The target is a putative kinase from Pseudomonadota, and the binder is a minibinder of 65 residues.

Target sequence: MHLNPDHYLQTAAGRVFTADRHAAAWERLYTDLSAALLARPRRIIMVIGVQGAGKSTWTRKWAAQSNDAIYVDSTFATANRRARVIEIAKAAGVPIRAVWVKVDLETALRRNKSRAADETVPDEAVENVFRIFEPPTCGEGFCEVVILGDEVDFVQQVGITSTAAKSPIEKT

Starting binder sequence: MLKKVTVRFQGEEYDVLIDLDRGKIYHLDDGMELPDTPENRELRRLIYEEASKDPEFREEYERRR

Co-folded model of the target and the binder:
Amino acid sequence: MHLNPDHYLQTAAGRVFTADRHAAAWERLYTDLSAALLARPRRIIMVIGVQGAGKSTWTRKWAAQSNDAIYVDSTFATANRRARVIEIAKAAGVPIRAVWVKVDLETALRRNKSRAADETVPDEAVENVFRIFEPPTCGEGFCEVVILGDEVDFVQQVGITSTAAKSPIEKT
Amino acid sequence: MLKKVTVRFQGEEYDVLIDLDRGKIYHLDDGMELPDTPENRELRRLIYEEASKDPEFREEYERRR
């Protein structure tokens, strides 16, 4: 199962942001997630990254191969946006993992430009989100944080990221 | 000047980035502009009000008015 707030937005070319439409899309996502977990408990995979990172491509690949997880895909750039999905996972008694699809800014900008015209955002928006991006942490309530580069393999790559994050040097 | 703020509006929290030099606000969920339209006017007002709690932002904002 693959959830994304864009699935609830009627994206016509030239439509503008309104707080009501964005809030409604997220509330529908939260409702569908909660209902799906009530019907059949599953682990949650939160897929995190800027536009152009490759999140949706990665998510579609792995969601098609999994019946025991729900994938929630958005930028999820801030802890505030991540918190509600984490609260839903906690209330349902299911584990939630973060998968951060991390790319450099040049790659994100290039890939964003190659997206469909109705999916492409201005370069400045990608740059601003990249600048303020809050790395996900286990302290938020994730059972694990997996960091993926340009080549994305979910389950088989978990140990690589954990090993790289295992001994951060506090000396700077 | 760029300024990140979080505001609560109609039961939701909004993370935004203010570009004071261009007079633009970006909603960080999708990086899209929160445009200056009637539908967004109250939310945009609250965003500037929250950002102005920072004295550096307030000084710069008032200087540009």

Every structure, contact and outcome described here was computed, not measured in a laboratory, so whether any of these designs really binds is unknown.

Trial 1 made the mutation E12L in the second strand of the binder. It is predicted to be helpful, and L12 was carried into the working design. In the starting model, the binder's Glu12 lay close to the target's Glu27, a residue of the same negative charge, and made no favorable contact. Leu12 instead packed against Asp20, Ala23 and Ala24 on a target helix. Nearby, the binder's Tyr14 gained packing on Asp20, Asp15 formed a salt bridge with the target's Arg81, and Asp19 formed one with Arg131. A likely reason for the gain is that an uncharged, greasy side chain suits the two alanines and removes the repulsion from Glu27.

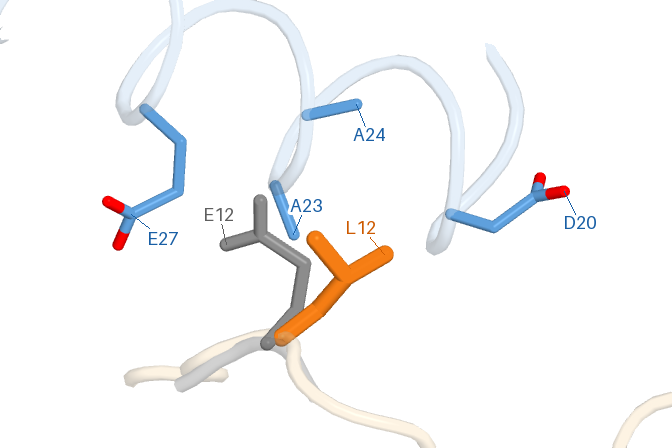
Close-up of E12L, with the old side chain in gray, the new one in orange and the target's Asp20, Ala23, Ala24 and Glu27 in blue. Only one of the repeated predictions is pictured each time, with dashes for its possible hydrogen bonds; only those that persist from model to model count as bonds in the text.

Trial 2 tested D29Q, in the loop after the third strand. The result was a large predicted loss, and Asp29 stayed. In the working design, the side chain of Asp29 hydrogen-bonded to the target's His22 and Trp26, packed on both, and formed a salt bridge with Arg81, while its backbone hydrogen-bonded to Thr75. Gln29 kept the backbone bond and the contacts with Trp26, and added a hydrogen bond to Ser74. It lost His22 and the salt bridge. Glutamine is neutral, so it cannot replace aspartate's charge opposite Arg81, which probably accounts for much of the damage.

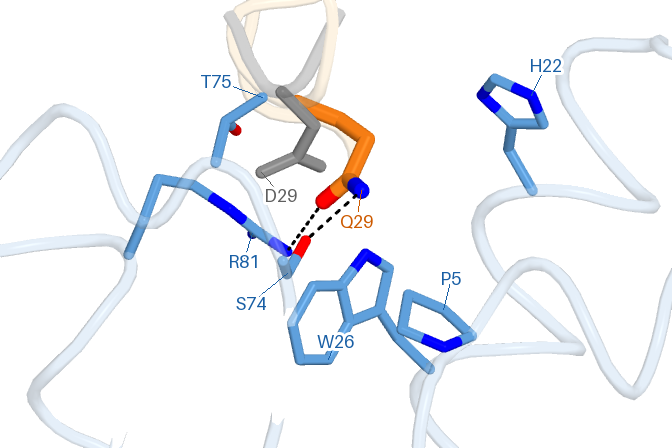
Close-up of D29Q, with the target's Pro5, His22, Trp26, Ser74, Thr75 and Arg81.

Trial 3 combined two mutations, L12Y in the second strand and H27M in the third. Predicted binding was weaker, and neither was kept. Leu12 had packed on Asp20, Ala23 and Ala24; Tyr12 kept Ala23 but otherwise rested on Glu27. His27 had packed on the target's Ala19, whereas Met27 moved to His22. Elsewhere, the binder's Lys4 lost its packing on Ile132, and Asp15 lost its salt bridge with Arg81, though it gained a hydrogen bond to Thr78. The bulkier, more polar tyrosine may fit the alanine surface less well than leucine, but with two changes made together, the loss cannot be assigned to either.

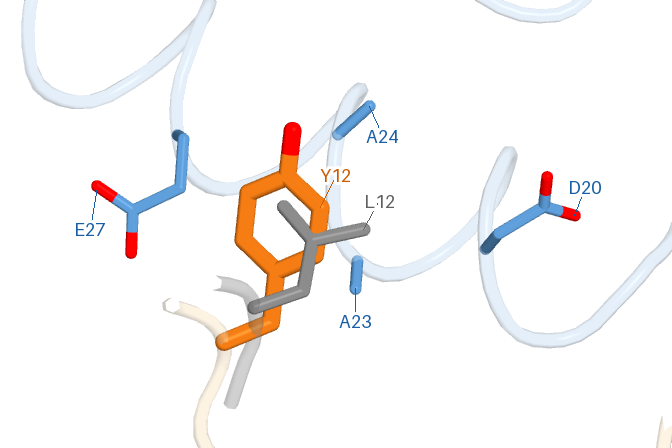
Close-up of L12Y, with the target's Asp20, Ala23, Ala24 and Glu27.

Trial 4 paired Y26S with H27L, neighbors in the third strand. The pair is predicted to be strongly harmful, so the working design was unchanged. Tyr26 had hydrogen-bonded to the target's Glu124 and packed on Glu124 and Asn128. Ser26, far smaller, kept only a hydrogen bond to Asn128. At the next position, the packing moved from Ala19 with histidine to Phe17 with leucine. The whole binder also shifted in the model: Leu12 left Asp20 and Ala24 for Trp26, and Lys4 no longer packed on Ile132. Serine is too small to replace tyrosine's broad ring, a plausible part of the loss, though the trial does not separate the two mutations.

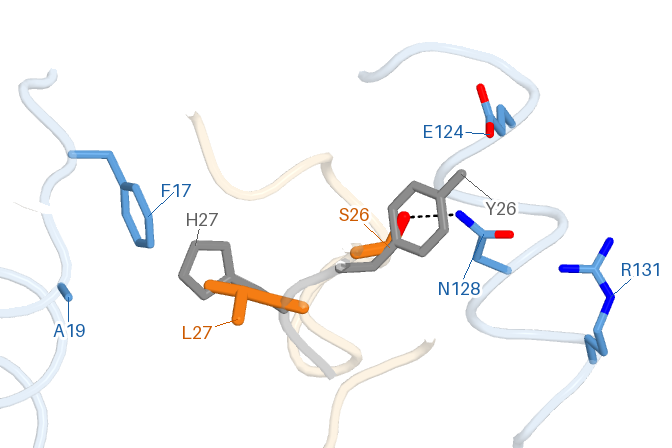
Close-up of Y26S and H27L, with the target's Phe17, Ala19, Glu124, Asn128 and Arg131.

Trial 5 joined L12F to D15N, both in the second strand. Predicted binding was far weaker, and both mutations were dropped. Leu12 was then packing on Asp20, Ala23 and Ala24, while Asp15 hydrogen-bonded to the target's Asn80 and formed a salt bridge with Arg81. The model could not place the altered binder with any confidence, so there are no new contacts to compare. Asparagine lacks the charge needed for the bridge to Arg81, and phenylalanine is bulkier than leucine; either change, or both, could have contributed.

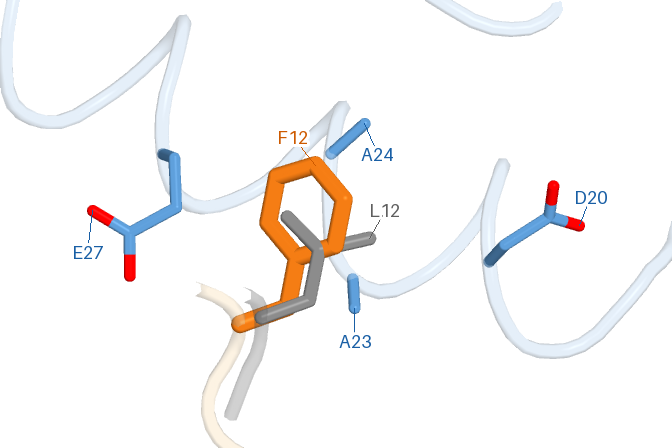
Close-up of L12F, with the target's Asp20, Ala23, Ala24 and Glu27.

Trial 6 returned to the third strand with Y26M alone. This brought a predicted loss, plain but not among the largest, and Tyr26 remained. Met26 still packed on Asn128, but both the hydrogen bond to Glu124 and the packing on it were gone. The binder's Lys24 formed a salt bridge with Glu124, which did not make up the difference. Farther away, Lys4 lost its packing on Ile132 and Asp29 its salt bridge with Arg81. Methionine is comparably greasy but has no hydroxyl group, so it cannot hydrogen-bond to Glu124 as tyrosine did. That missing polar contact is a reasonable explanation.

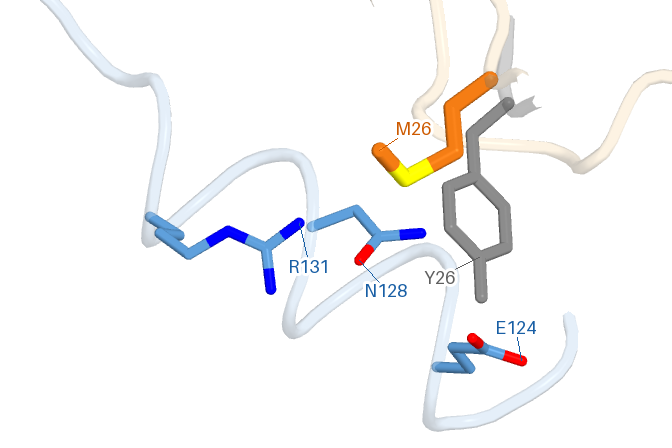
Close-up of Y26M, with the target's Glu124, Asn128 and Arg131.

Trial 7 introduced two arginines, L12R in the second strand and Y61R in the second helix. The combination is predicted to be very harmful and was not adopted. Leu12 had its usual packing on Asp20, Ala23 and Ala24, whereas Tyr61 had no steady contact with the target. No trustworthy placement emerged for the new binder, so the fate of either arginine at the interface is unknown. Acidic Asp20 and Glu27 might seem to invite a positive charge at position 12, yet arginine also gives up leucine's compact, greasy surface. The effect of Y61R was not isolated.

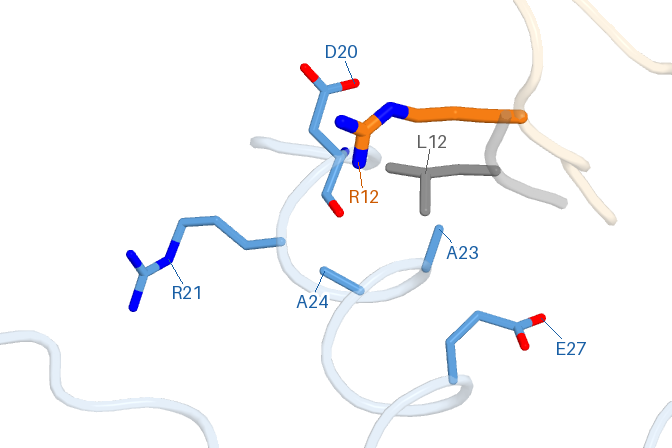
Close-up of L12R, with the target's Asp20, Arg21, Ala23, Ala24 and Glu27.

Trial 8 made M32F, in the loop that follows the third strand. A large predicted loss followed, and Met32 was retained. Methionine had packed on the target's Val121, Pro122 and Ala125, a mostly greasy patch. Phenylalanine is greasy too, so polarity alone does not explain the result. With no reliable pose for the variant, the contacts cannot settle the matter; one possibility is that the rigid ring fits this patch less easily than methionine's flexible chain.

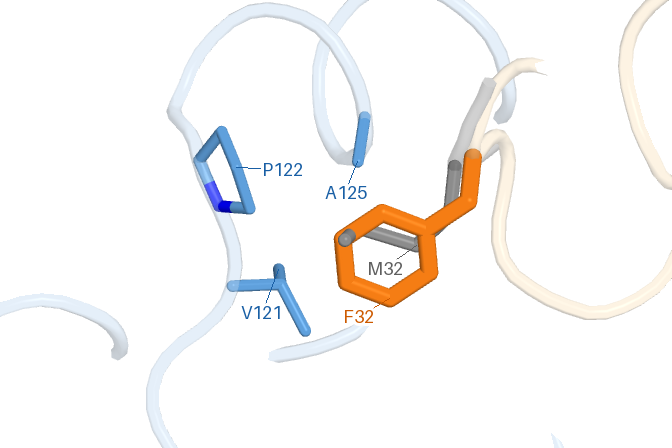
Close-up of M32F, with the target's Val121, Pro122 and Ala125.

Trial 9 replaced a first-strand lysine through K4Y. Predicted binding became much weaker, leaving the working design as it was. Lys4 had done three things at once: its side chain hydrogen-bonded to the backbone of the target's Ile132, packed on that same residue, and formed a salt bridge with Glu134. The model gave no dependable position for the tyrosine variant. Tyrosine has no positive charge to offer Glu134, so loss of the salt bridge is the likeliest reason.

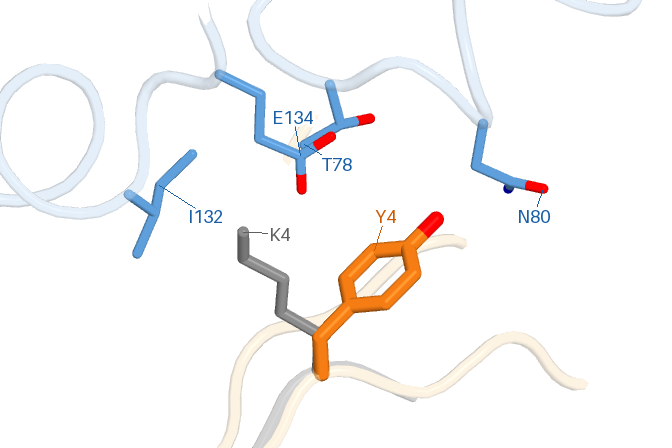
Close-up of K4Y, with the target's Thr78, Asn80, Ile132 and Glu134.

Trial 10 tested D30N, next to Asp29 in the same loop. It produced a large predicted gain, and N30 joined L12 in the working design. The backbone of residue 30 hydrogen-bonded to the target's Gln51 both before and after the mutation. What changed was the side chain, which now packed on Phe17. The binder's His27 also gained packing on Phe17, while Asp29 gave up its packing on Trp26. Asparagine is close to aspartate in size but carries no charge, which may make it easier to rest against an aromatic ring. Still, these modest changes in contact do not fully explain so large an effect.

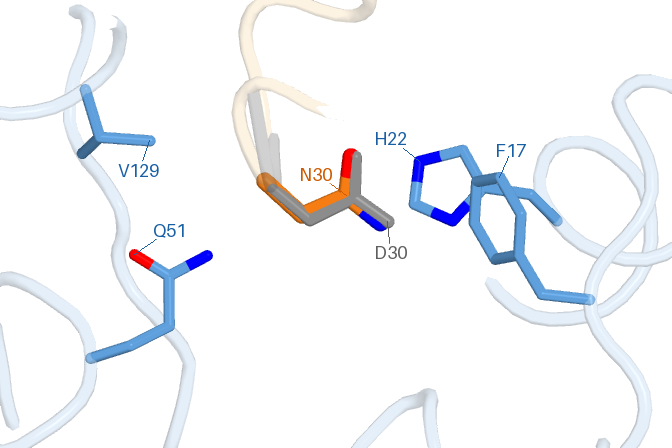
Close-up of D30N, with the target's Phe17, His22, Gln51 and Val129.

Trial 11 trimmed two leucines to alanine, L2A in the first strand and L46A in the first helix. The pair is predicted to be helpful, and both alanines were kept. Leu2 had packed on the target's Arg131; Ala2 made no steady contact. Position 46 touched the target neither before nor after. Elsewhere, the binder's Thr6 gained a hydrogen bond to Asn80, and Met32 lost packing on Phe17. A greasy leucine against a charged arginine may have been worth little, but the contacts do not clearly explain the gain, nor do they show which alanine mattered.

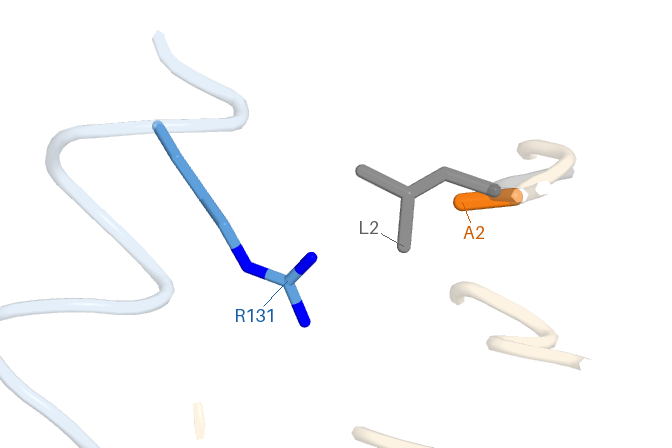
Close-up of L2A, with the target's Arg131.

Trial 12 came back to the first strand with K4S. The outcome was a severe predicted loss, and lysine stayed. Ser4 made no steady contact with the target, so the hydrogen bond to the backbone of Ile132, the packing there and the salt bridge with Glu134 all vanished. Some contacts appeared elsewhere, with Asp15 packing on Arg81, Asp29 on Trp26 and Met32 on Phe17, but the binder's Arg22 lost a hydrogen bond to Asn128. Serine is short and uncharged, and probably cannot stand in for lysine's reach or its charge.

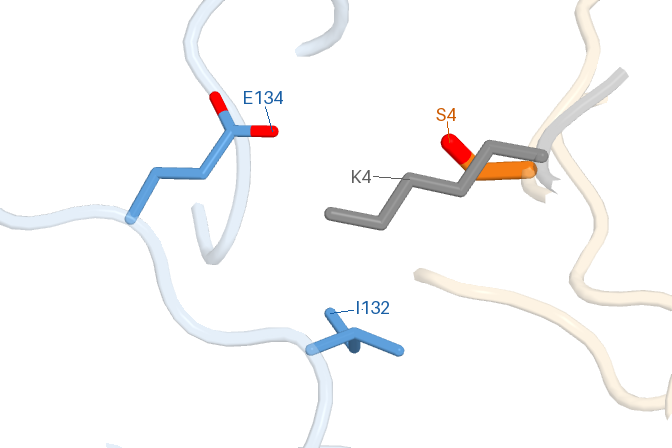
Close-up of K4S, with the target's Ile132 and Glu134.

Trial 13 tried K4F at the same position. Again predicted binding was far weaker, and the mutation was rejected. Unlike serine, Phe4 did touch the target, packing on Asn128 and Ile132, but the binder as a whole settled into a different pose. The hydrogen bond to the backbone of Ile132 and the salt bridge with Glu134 were both lost. Greasy contact with Ile132 therefore seems insufficient here without a positive charge for Glu134.

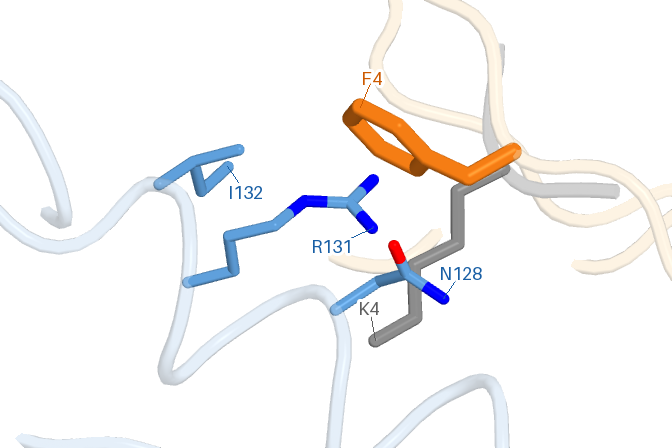
Close-up of K4F, with the target's Asn128, Arg131 and Ile132.

Trial 14 combined H27T in the third strand with L43P in the first helix. Together they are predicted to be highly harmful, and neither was carried forward. His27 had packed on the target's Phe17 and Ala19; the smaller Thr27 only grazed them. Leu43 had made slight contact with Ala19, and Pro43 made none that lasted. Asp15 lost both its hydrogen bond to Asn80 and its salt bridge with Arg81, while the binder's Arg8 and Glu13 formed new salt bridges with Glu27 and Arg81. Proline tends to disrupt helices, so L43P may have harmed the binder's own fold, but the share due to each mutation is unresolved.

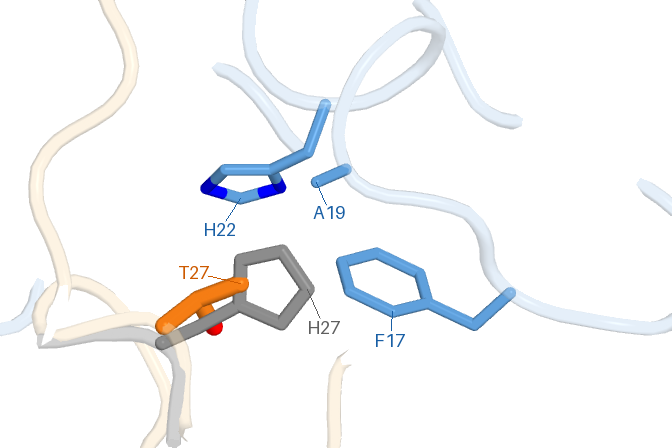
Close-up of H27T, with the target's Phe17, Ala19 and His22.

Trial 15 examined D29Y in the loop. It caused a large predicted loss, and Asp29 was kept once more. Tyr29 packed on His22 and Trp26, and its backbone still hydrogen-bonded to Thr75. The side chain's hydrogen bonds to His22 and Trp26 disappeared, however, along with the salt bridge to Arg81. There were also losses at a distance: Lys4 no longer hydrogen-bonded to the backbone of Ile132, and His27 came away from Phe17. As with glutamine, the missing negative charge is the probable weakness; added aromatic packing did not compensate.

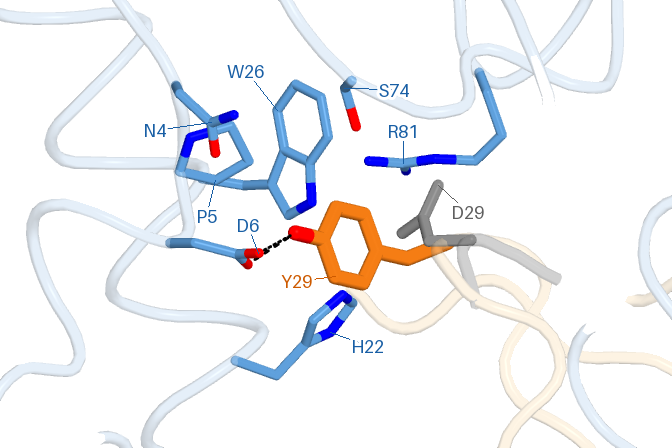
Close-up of D29Y, with the target's Asn4, Pro5, Asp6, His22, Trp26, Ser74 and Arg81.

Trial 16 made the small change L17V in the second strand. Predicted binding was weaker, so Leu17 stayed. Leucine had packed on the target's Ile132, whereas the shorter valine packed on Asn128. Ala2 and Asp19 of the binder also gained contacts with Asn128, but Lys4 lost its hydrogen bond to the backbone of Ile132, Leu12 its packing on Ala24, and Asp15 its hydrogen bond to Asn80. Valine's smaller side chain probably fills the space beside Ile132 less well.

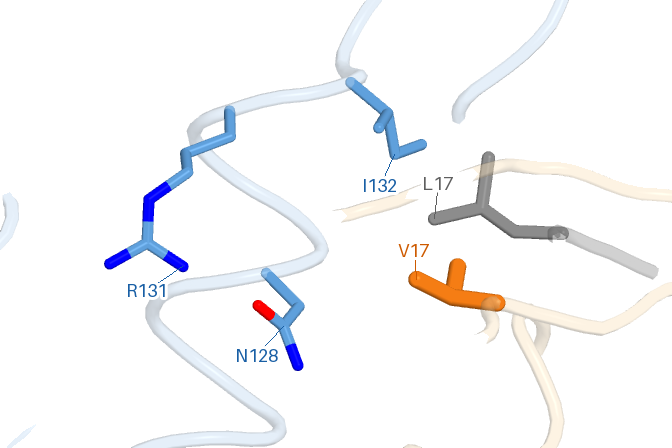
Close-up of L17V, with the target's Asn128, Arg131 and Ile132.

The best design overall was therefore the one left by trial 11, carrying E12L, D30N, L2A and L46A. Its predicted binding is far stronger than that of the starting design.

Final binder sequence: MAKKVTVRFQGLEYDVLIDLDRGKIYHLDNGMELPDTPENRELRRAIYEEASKDPEFREEYERRR

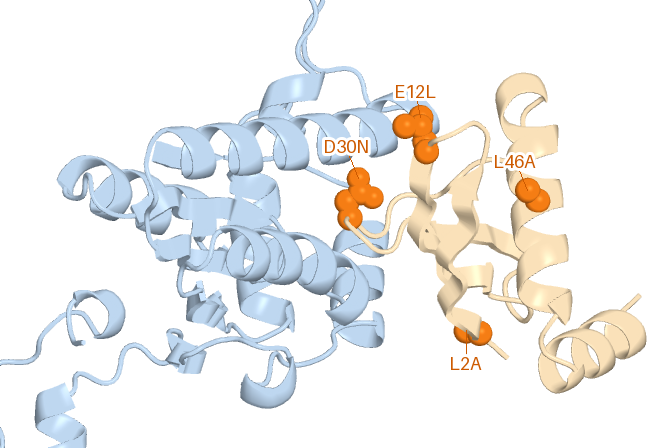
The whole final complex, with the target in pale blue, the binder in pale orange and the side chains that differ from the start shown as orange spheres.

For this target, the predictions favor charged anchors at two positions. Position 4 wants lysine, which reaches Ile132 and pairs with Glu134; tyrosine, serine and phenylalanine each failed there alone. Position 29 wants aspartate, facing Arg81, His22 and Trp26; neither neutral glutamine nor aromatic tyrosine was an adequate substitute. Asp15 also pairs with Arg81 and is worth keeping, though its only replacement was tested alongside another mutation.

Between these anchors, the predictions favor side chains matched closely to their surroundings. Position 12 suits leucine against Ala23 and Ala24, and glutamate near Glu27 is best avoided. Tyrosine, phenylalanine and arginine look unpromising there, with less certainty because each came with a second change. Leucine at 17 and methionine at 32 are preferred over valine and phenylalanine, respectively. Tyrosine at 26 combines packing with a hydrogen bond to Glu124, which methionine could not reproduce. Histidine at 27 is a cautious choice, since all its replacements were tested in pairs.

Position 30 favors neutral asparagine over aspartate, beside Phe17. Position 2 appears not to need a large greasy side chain against Arg131, although that lesson is tied to the simultaneous change at position 46. Above all, the predictions warn against giving up a well-placed charge for extra greasy or aromatic surface.